Q: The target is a bacterial CTP:phosphocholine cytidylyltransferase-like protein.

Target sequence: MNALLLAAGLGSRFKEITKHNHKALLPIGGIPNIERTIGYLHEADITDITIVVGHMAELFDYLKEKYQVKLVYNEHYADYNNLYSMAKALPYFSDTVVIDADVVLLDQVLCPMSQSAYYTVQRKAGPDFDWCPKVENGRVVAMDITDAYRPSMLGISYWNAHDCEIIKAEIEQRLKDSANYLDPKKYWDNVPVDLLDVLNVGVHQVDESLVDEMDTVENYHDICAKFDDFMNR

Starting minibinder: GETRREKMIRIFRTLARHQLRMPEGQQSDNLIVFIIDLVVEAVADEDDTEDDKDAARADLRAELERLLAEARAAR

This is the structural model for those sequences.
Amino acid sequence: MNALLLAAGLGSRFKEITKHNHKALLPIGGIPNIERTIGYLHEADITDITIVVGHMAELFDYLKEKYQVKLVYNEHYADYNNLYSMAKALPYFSDTVVIDADVVLLDQVLCPMSQSAYYTVQRKAGPDFDWCPKVENGRVVAMDITDAYRPSMLGISYWNAHDCEIIKAEIEQRLKDSANYLDPKKYWDNVPVDLLDVLNVGVHQVDESLVDEMDTVENYHDICAKFDDFMNR
Amino acid sequence: GETRREKMIRIFRTLARHQLRMPEGQQSDNLIVFIIDLVVEAVADEDDTEDDKDAARADLRAELERLLAEARAAR
């Protein structure tokens, strides 16, 4: 099992103020968030790590020597959707956990599994719409975009080698039409969702106290406060 | 209640303390400047001018100096 970390993007809520840094490098408890993620991957015996970089890519160079990670550059981080980040990483997409750089791990939630799985967290009902897997007999059969009180996708997904080959083939086909990576309303995540009838994908629900997402400064502040409370228990 | 300036200082102190926990050789001026900019923009009103934001940045740099002094005194 290897890992792909998706860190190429501008950070939509941070982009107007990102002058000389990247939100994946913001520290929590004195540890840059991306290093925190690498630490939990290493603890889970996942040492084959590839990071897709783009915005402020040179700030990530130190990770190669510090953690022996591979860096892959998405030169279209500003004008293509993140299907192109996956495209750059396809040689490494086999038996893979994919983690968005916005994800914050406050404890170990990564576990070995044989079935492909979306990591989910139970969030309060909207106003925002989330991607909520619909599960039948241990298998995701649909992805509902809803504000209802249901477990929703965290930016972590595991894909076993069989499902990786199916997804990779479809990504290669979609890359032949530039509309698929130029459309700002599309994500790489749409590919496995369109393939649910041929994939075998389950869910892995995580306790909300162990994870978070860094989308805004208020989120970052609340994460830091949550970390301090967690460390004092 | 809490004023906008008090909220700005409170948020900044929390975030800056997390940066100051980094080993000294890993603390960077670009990162703390980034945190200052994040906090200033998060509390800004539509009516704030660039001069208002520059004054807010100066307030947070002064607060950083107070945090550093507190850390030195606690050693």
């Amino acid at each position: 099992m290897n890992a792909l970390l998706l860190a190429a993007g501008l950070g939509s809520r941070f982009k107007e103020i990102t002058k000389h840094n990247h939100k994946a490098l913001l520290p929590i408890g004195g540890i840059p968030n991306i290093e925190r993620t690498i630490g939990y991957l290493h603890e889970a015996d996942i040492t084959d790590i590839t990071i897709v970089v783009g915005h402020m890519a040179e700030l990530f160079d130190y990770l190669k020597e510090k953690y022996q990670v591979k860096l892959v550059y998405n030169e279209h981080y500003a004008d293509y959707n993140n299907l192109y980040s996956m495209a750059k990483a396809l040689p490494y997409f086999s038996d893979t956990v994919v983690i968005d750089a916005d994800v914050v791990l406050l404890d170990q939630v990564l576990c070995p599994m044989s079935q492909s799985a979306y990591y989910t967290v139970q969030r309060k009902a909207g106003p925002d719409f989330d991607w909520c897997p619909k599960v039948e007999n241990g298998r995701v059969v649909a992805m509902d975009i809803t504000d209802a009180y249901r477990p929703s996708m965290l930016g972590i997904s595991y894909w076993n080698a069989h499902d990786c080959e199916i997804i990779k083939a479809e990504i290669e086909q979609r890359l032949k039409d530039s509309a698929n990576y130029l459309d700002p309303k599309k994500y790489w995540d749409n590919v496995p969702v369109d393939l649910l009838d041929v994939l075998n994908v389950g869910v892995h629900q995580v306790d909300e106290s162990l994870v978070d997402e860094m989308d805004t400064v208020e989120n970052y502040h609340d994460i830091c406060a949550k970390f301090d409370d967690f460390m004092n228990r | 209640g809490e004023t906008r300036r008090e909220k700005m200082i409170r948020i900044f102190r929390t975030l800056a303390r997390h940066q100051l926990r980094m080993p000294e050789g890993q603390q960077s001026d670009n990162l703390i400047v980034f945190i200052i900019d994040l906090v200033v923009e998060a509390v800004a009103d539509e009516d704030d001018t660039e001069d208002d934001k520059d004054a807010a940045r100066a307030d947070l740099r002064a607060e950083l100096e107070r945090l550093l002094a507190e850390a030195r005194a606690a050693r």

Every structure and binding outcome here comes from computation rather than experiment.

What does Leu15Phe do to the binder?

A: Leu15 rests against the target's Tyr220, His221 and Cys224. With the mutation, the modelled interface deteriorates. Phenylalanine keeps those neighbours and adds Val217, but its rigid ring may be too bulky to sit well against this helix. The starting design remains the current lead.

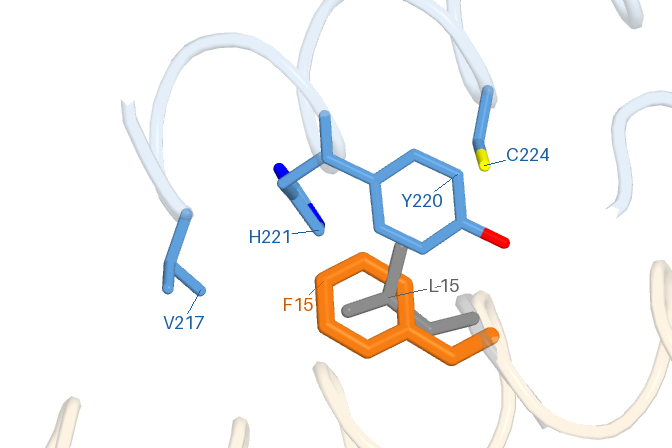
Leu15Phe beside the target's Val217, Tyr220, His221 and Cys224, with the old side chain gray, the new one orange and target residues blue. Dashes in these pictures mark polar contacts in a single prediction; a bond that most other predictions lack is treated as absent in the text.

Q: What about Leu38Met?

A: Leu38 lies in a hydrophobic patch formed by the target's Phe14, Ile17, Leu26 and Val217. The modelled interface holds steady, so the lead stands. Methionine covers the same patch and also reaches Tyr220; being flexible and similar in size, it probably substitutes easily.

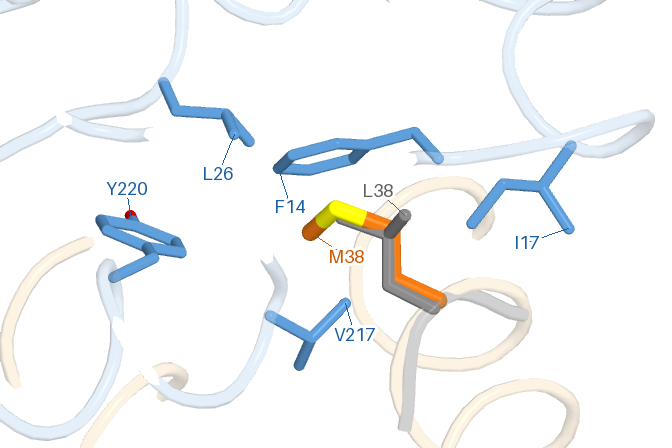
Leu38Met among the target's Phe14, Ile17, Leu26, Val217 and Tyr220.

Q: And Ile9Glu?

A: Ile9 has no lasting contact with the target. The prediction is essentially unchanged, and the mutation is not kept. Glutamate also stays clear of the target, which likely makes its charge unimportant.

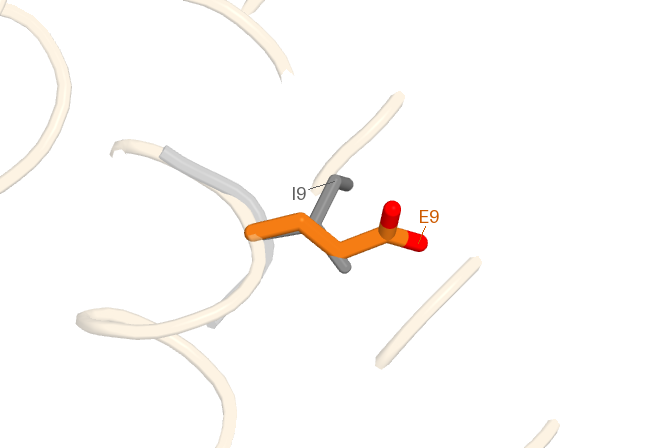
Ile9Glu, with no target residue close enough to draw.

Q: How does Asn30Leu fare?

A: Asn30 grazes the target's His20 and Asn21. This variant models about as well as the lead, which stays. Leucine only brushes Asn21, so it apparently buries little hydrophobic surface.

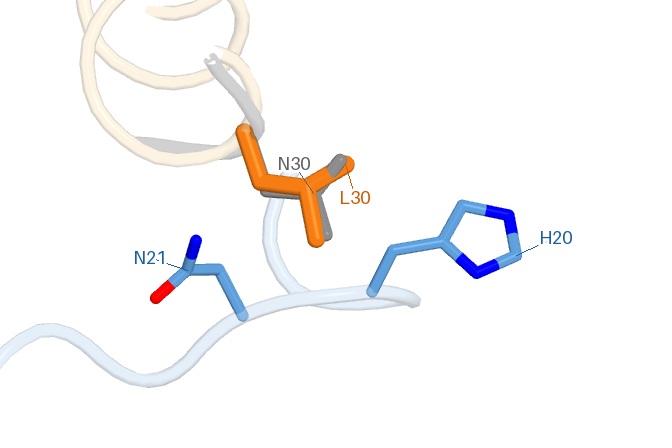
Asn30Leu near the target's His20 and Asn21.

Q: What happens with Glu41Gly?

A: Glu41 leans on the target's Ile17. The modelled interface is no better or worse, and glutamate stays. Glycine gives up the contact, suggesting it contributes little.

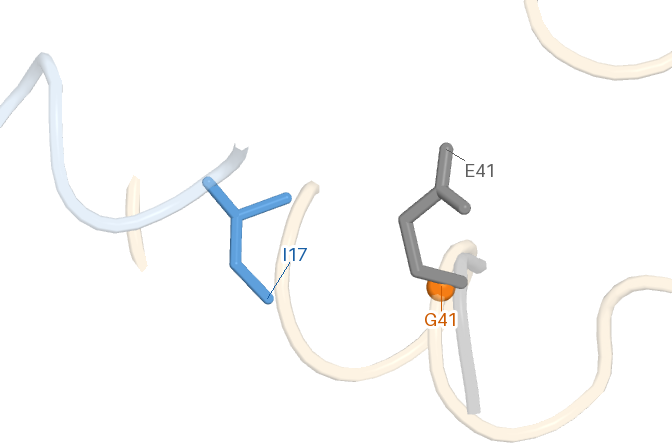
Glu41Gly beside the target's Ile17.

Q: And Ala42Leu?

A: Ala42 touches the target's Val217. The modelled interface deteriorates sharply, and the variant is dropped. The binder can no longer be placed reliably, so there are no new contacts to read. Plausibly, a gap that fits a methyl group cannot take leucine.

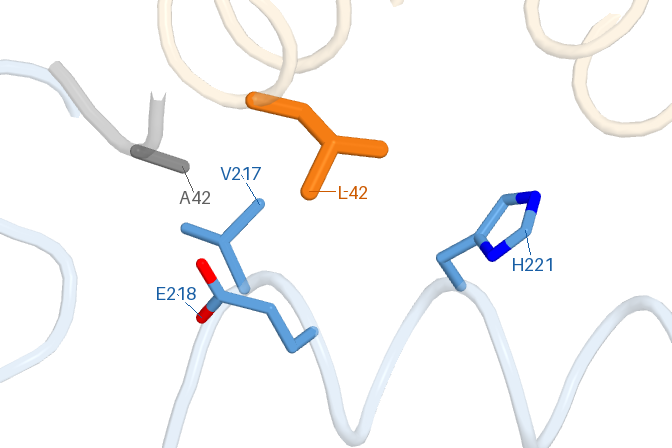
Ala42Leu near the target's Val217, Glu218 and His221.

Q: What about Leu15Asn with Phe34Gln?

A: Leu15 meets the target's Tyr220, His221 and Cys224, while Phe34 nestles among its Ile17, Asn21, His22, Lys23 and Leu26. A large deterioration follows, with no trustworthy model of the complex, so neither is kept. Polar amides probably replace the buried hydrophobic surface poorly, though the blame cannot be divided.

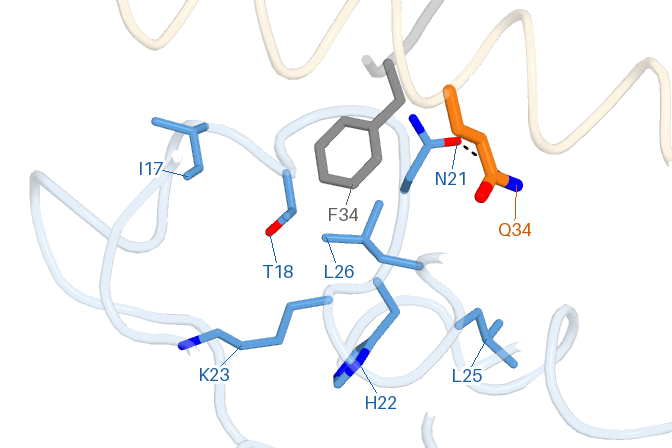
Phe34Gln among target residues including Ile17, Asn21, His22, Lys23 and Leu26.

Q: How do Met22Val and Asp37Tyr fare together?

A: Met22, in a binder loop, lies across the target's Pro27, Gly30 and Pro32; Asp37 skims the target's Ile17. The modelled interface deteriorates, leaving the lead in place. Tyr37 settles against Ile17, but Val22 misses Pro32, and the binder's Phe34 loses the target's His22. Valine may be too short, although tyrosine could also be responsible.

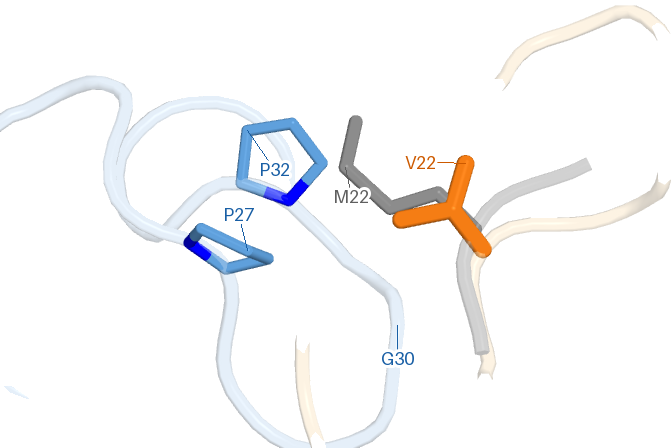
Met22Val beside the target's Pro27, Gly30 and Pro32.

Q: And Arg10Lys with Leu38Phe?

A: Arg10 just reaches the target's His221, and Leu38 occupies the patch around the target's Phe14. Here the modelled interface deteriorates severely, and the pair is discarded. No dependable binding arrangement emerges. Crowding by the ring is a likelier cause than the conservative lysine swap, but neither is tested alone.

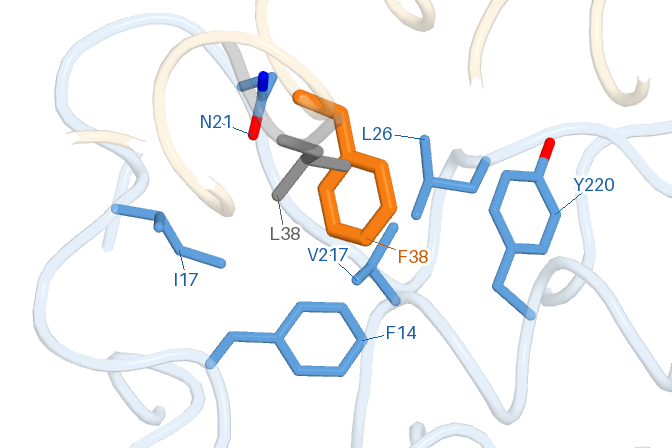
Leu38Phe among the target's Phe14, Ile17, Asn21, Leu26, Val217 and Tyr220.

Q: What about Leu15Pro with Arg21Met?

A: Leu15 contacts the target's Tyr220, His221 and Cys224. Arg21 touches the target's Gly29 and forms a salt bridge with its Asp228. The modelled interface improves, making this the current lead.

Pro15 keeps Tyr220 and His221, Met21 keeps Gly29, and the binder's Arg17 takes over the salt bridge. The binder's Ile11 moves from His221 to Val217, and its Ile35 gains Tyr220, while its Thr14 leaves His221 and its Ala42 leaves Val217. Proline often bends helices and may reseat this one, but either mutation could drive the gain.

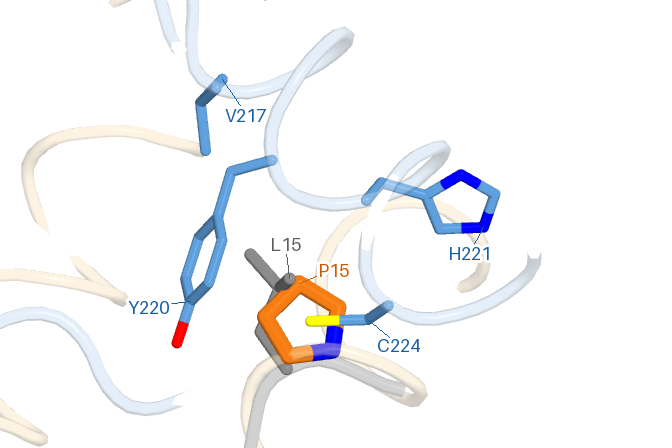
Leu15Pro beside the target's Val217, Tyr220, His221 and Cys224.

Q: On that background, what does Gln19Phe do?

A: Gln19 sits against the target's Pro27. The modelled interface improves, and this becomes the current lead, carrying Pro15, Phe19 and Met21. Phenylalanine makes only glancing contact with Pro27, so the contacts don't explain the gain.

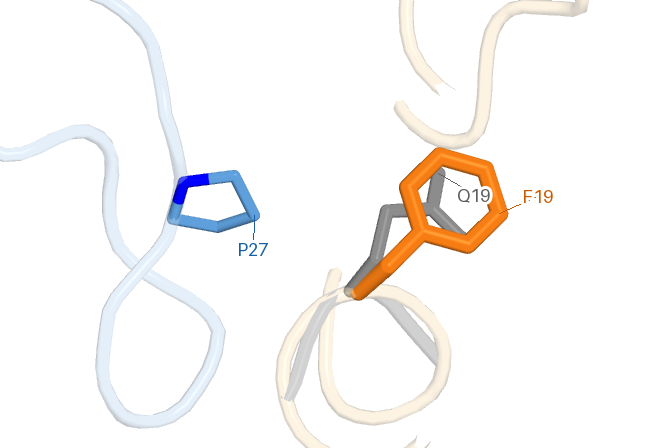
Gln19Phe near the target's Pro27.

Q: And Asn30Met with Ile35Leu?

A: In the current lead, Asn30 hydrogen-bonds to the target's Asn21 and His20 backbone, and Ile35 touches the target's Leu26. The modelled interface is about level, so neither is adopted. Met30 loses the hydrogen bonds, Leu35 contacts Tyr220 instead of Leu26, and the binder's Leu31 leaves the target's Pro27. The lost contacts may be minor, or offset by the new one.

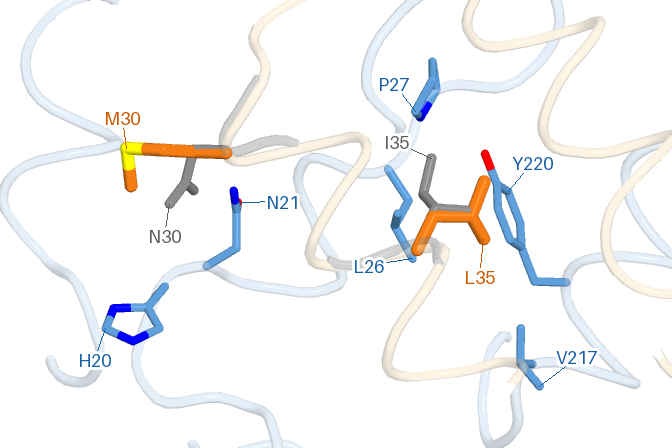
Asn30Met and Ile35Leu near the target's His20, Asn21, Leu26 and Tyr220.

Q: How about Leu31Gln with Leu38Val?

A: Leu31 touches the target's Pro27, and Leu38 its Phe14, Ile17, Leu26 and Val217. Together they make the modelled interface deteriorate, and the lead stands. Gln31 keeps Pro27 and hydrogen-bonds to the target's Leu25 backbone, but Val38 falls short of Leu26. An underfilled patch is one possible cause, the polarity of glutamine another.

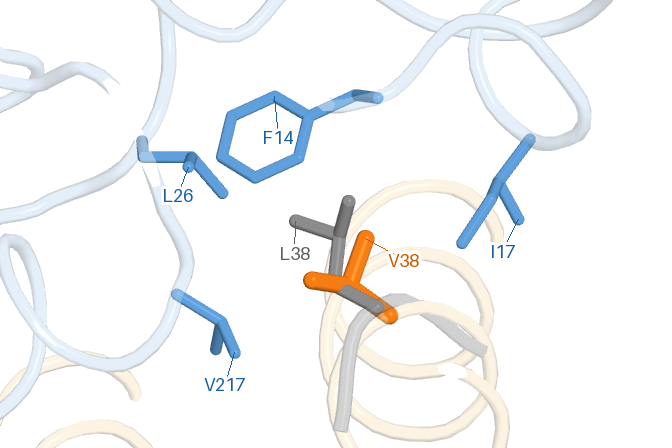
Leu38Val among the target's Phe14, Ile17, Leu26 and Val217.

Q: What happens with Pro15Phe?

A: Pro15 rests against the target's Tyr220 and His221. The modelled interface deteriorates, so proline stays. Phenylalanine adds Val217 and Cys224, and the binder's Ile11 and Thr14 return to His221, while its Asn30 loses the bond to the target's Asn21. The ring seems to undo part of the helix's reseating. As before, its wider contact does not mean a better fit.

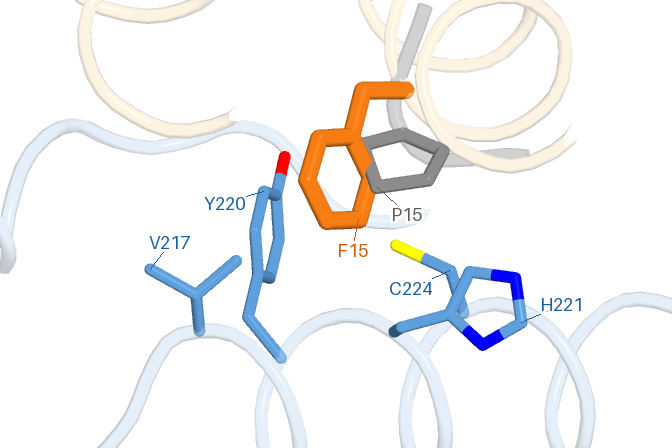
Pro15Phe beside the target's Val217, Tyr220, His221 and Cys224.

Q: And Gln26Met with Leu31Met?

A: Gln26 brushes the target's Lys66, and Leu31 meets its Pro27. Little changes in the predicted outcome, and neither is retained. Met26 only skims the target's Glu35 and Lys66, while Met31 spreads over its Leu25, Leu26 and Pro27. The extra contact apparently adds little.

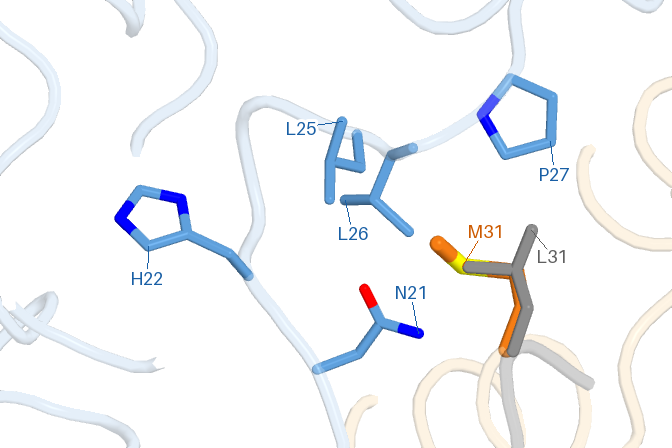
Leu31Met near the target's Asn21, His22, Leu25, Leu26 and Pro27.

Q: What does Leu68Arg do?

A: Leu68, on the binder's third helix, makes no steady contact with the target. The modelled interface is comparable, and the lead stays. Arginine is also out of reach. The binder's Arg17 salt bridge and Asn30 bond to the target's His20 both vanish, hinting that they are dispensable.

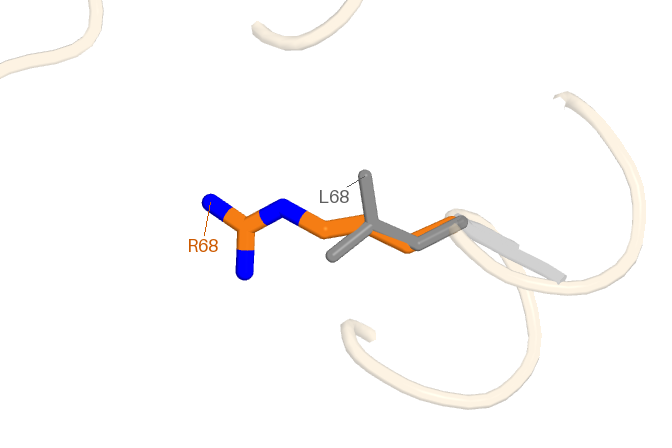
Leu68Arg, with no target residue close enough to draw.

Q: What about Arg17Asn with Asn30Asp?

A: Arg17 pairs with the target's Asp228, and Asn30 hydrogen-bonds to its His20 and Asn21. The modelled interface neither improves nor deteriorates appreciably, so the lead is unchanged. Asn17 loses touch with the target, and Asp30 merely grazes Asn21. Such polar bonds may gain little over bonds to water.

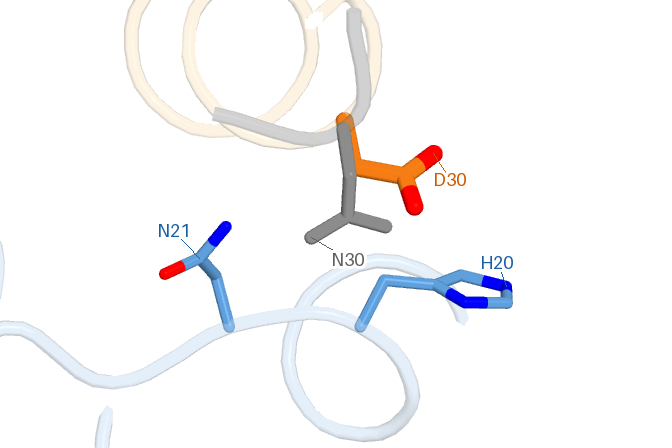
Asn30Asp near the target's His20 and Asn21.

Q: And Phe34Thr with Ile35Phe?

A: Phe34 contacts the target's Ile17, Asn21, His22, Lys23 and Leu26, and Ile35 also meets Leu26. This pair makes the modelled interface deteriorate and is not kept. Thr34 retains only Asn21, while Phe35 turns to the target's Val217 and Tyr220. The neighbouring ring probably cannot fill the space Phe34 vacates, though the mutations are not separated.

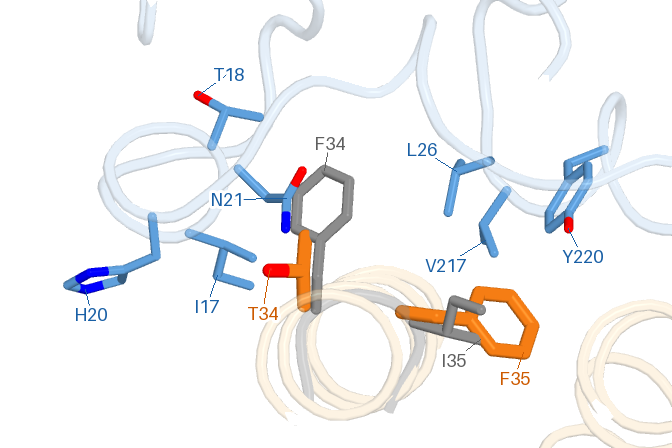
Phe34Thr and Ile35Phe near the target's Ile17, Asn21, Leu26, Val217 and Tyr220.

Q: Which design is best overall?

A: The one carrying Leu15Pro, Gln19Phe and Arg21Met. Its modelled interface is greatly improved over the start, and is predicted with confidence.

Final sequence: GETRREKMIRIFRTPARHFLMMPEGQQSDNLIVFIIDLVVEAVADEDDTEDDKDAARADLRAELERLLAEARAAR

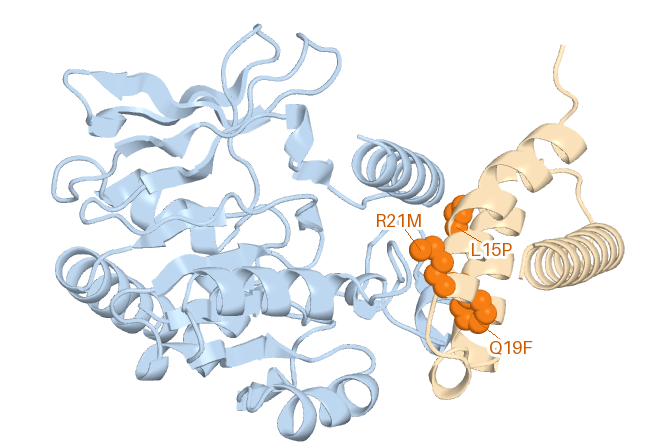
The whole final complex, with the target pale blue, the binder pale orange and side chains differing from the start as orange spheres.

Q: What does this target want from a binder?

A: The predictions favor well-fitted hydrophobic side chains. On the binder's second helix, that means a medium-sized leucine or methionine at 38, against the target's Phe14, Ile17, Leu26 and Val217, and probably an aromatic at 34, spanning the target's Ile17 to Leu26. On the first helix, they favor proline over phenylalanine at 15, facing the target's Tyr220 and His221, along with Phe19 and Met21, although Met21 is never tested alone.

The binder's Met22 appears to suit the target's Pro27, Gly30 and Pro32. Its His18 hydrogen-bonds to the target's Asp228 and the backbones of Gly29 and Cys224, but is never varied. Binder positions 9, 17, 30, 41 and 68 tolerate the mutations tried.

The predictions argue against bulk at binder positions 15 and 42. Less certainly, since these come from paired mutations, they disfavor a ring or valine at 38, a shorter side chain at 22, and polar residues at 15 or 34.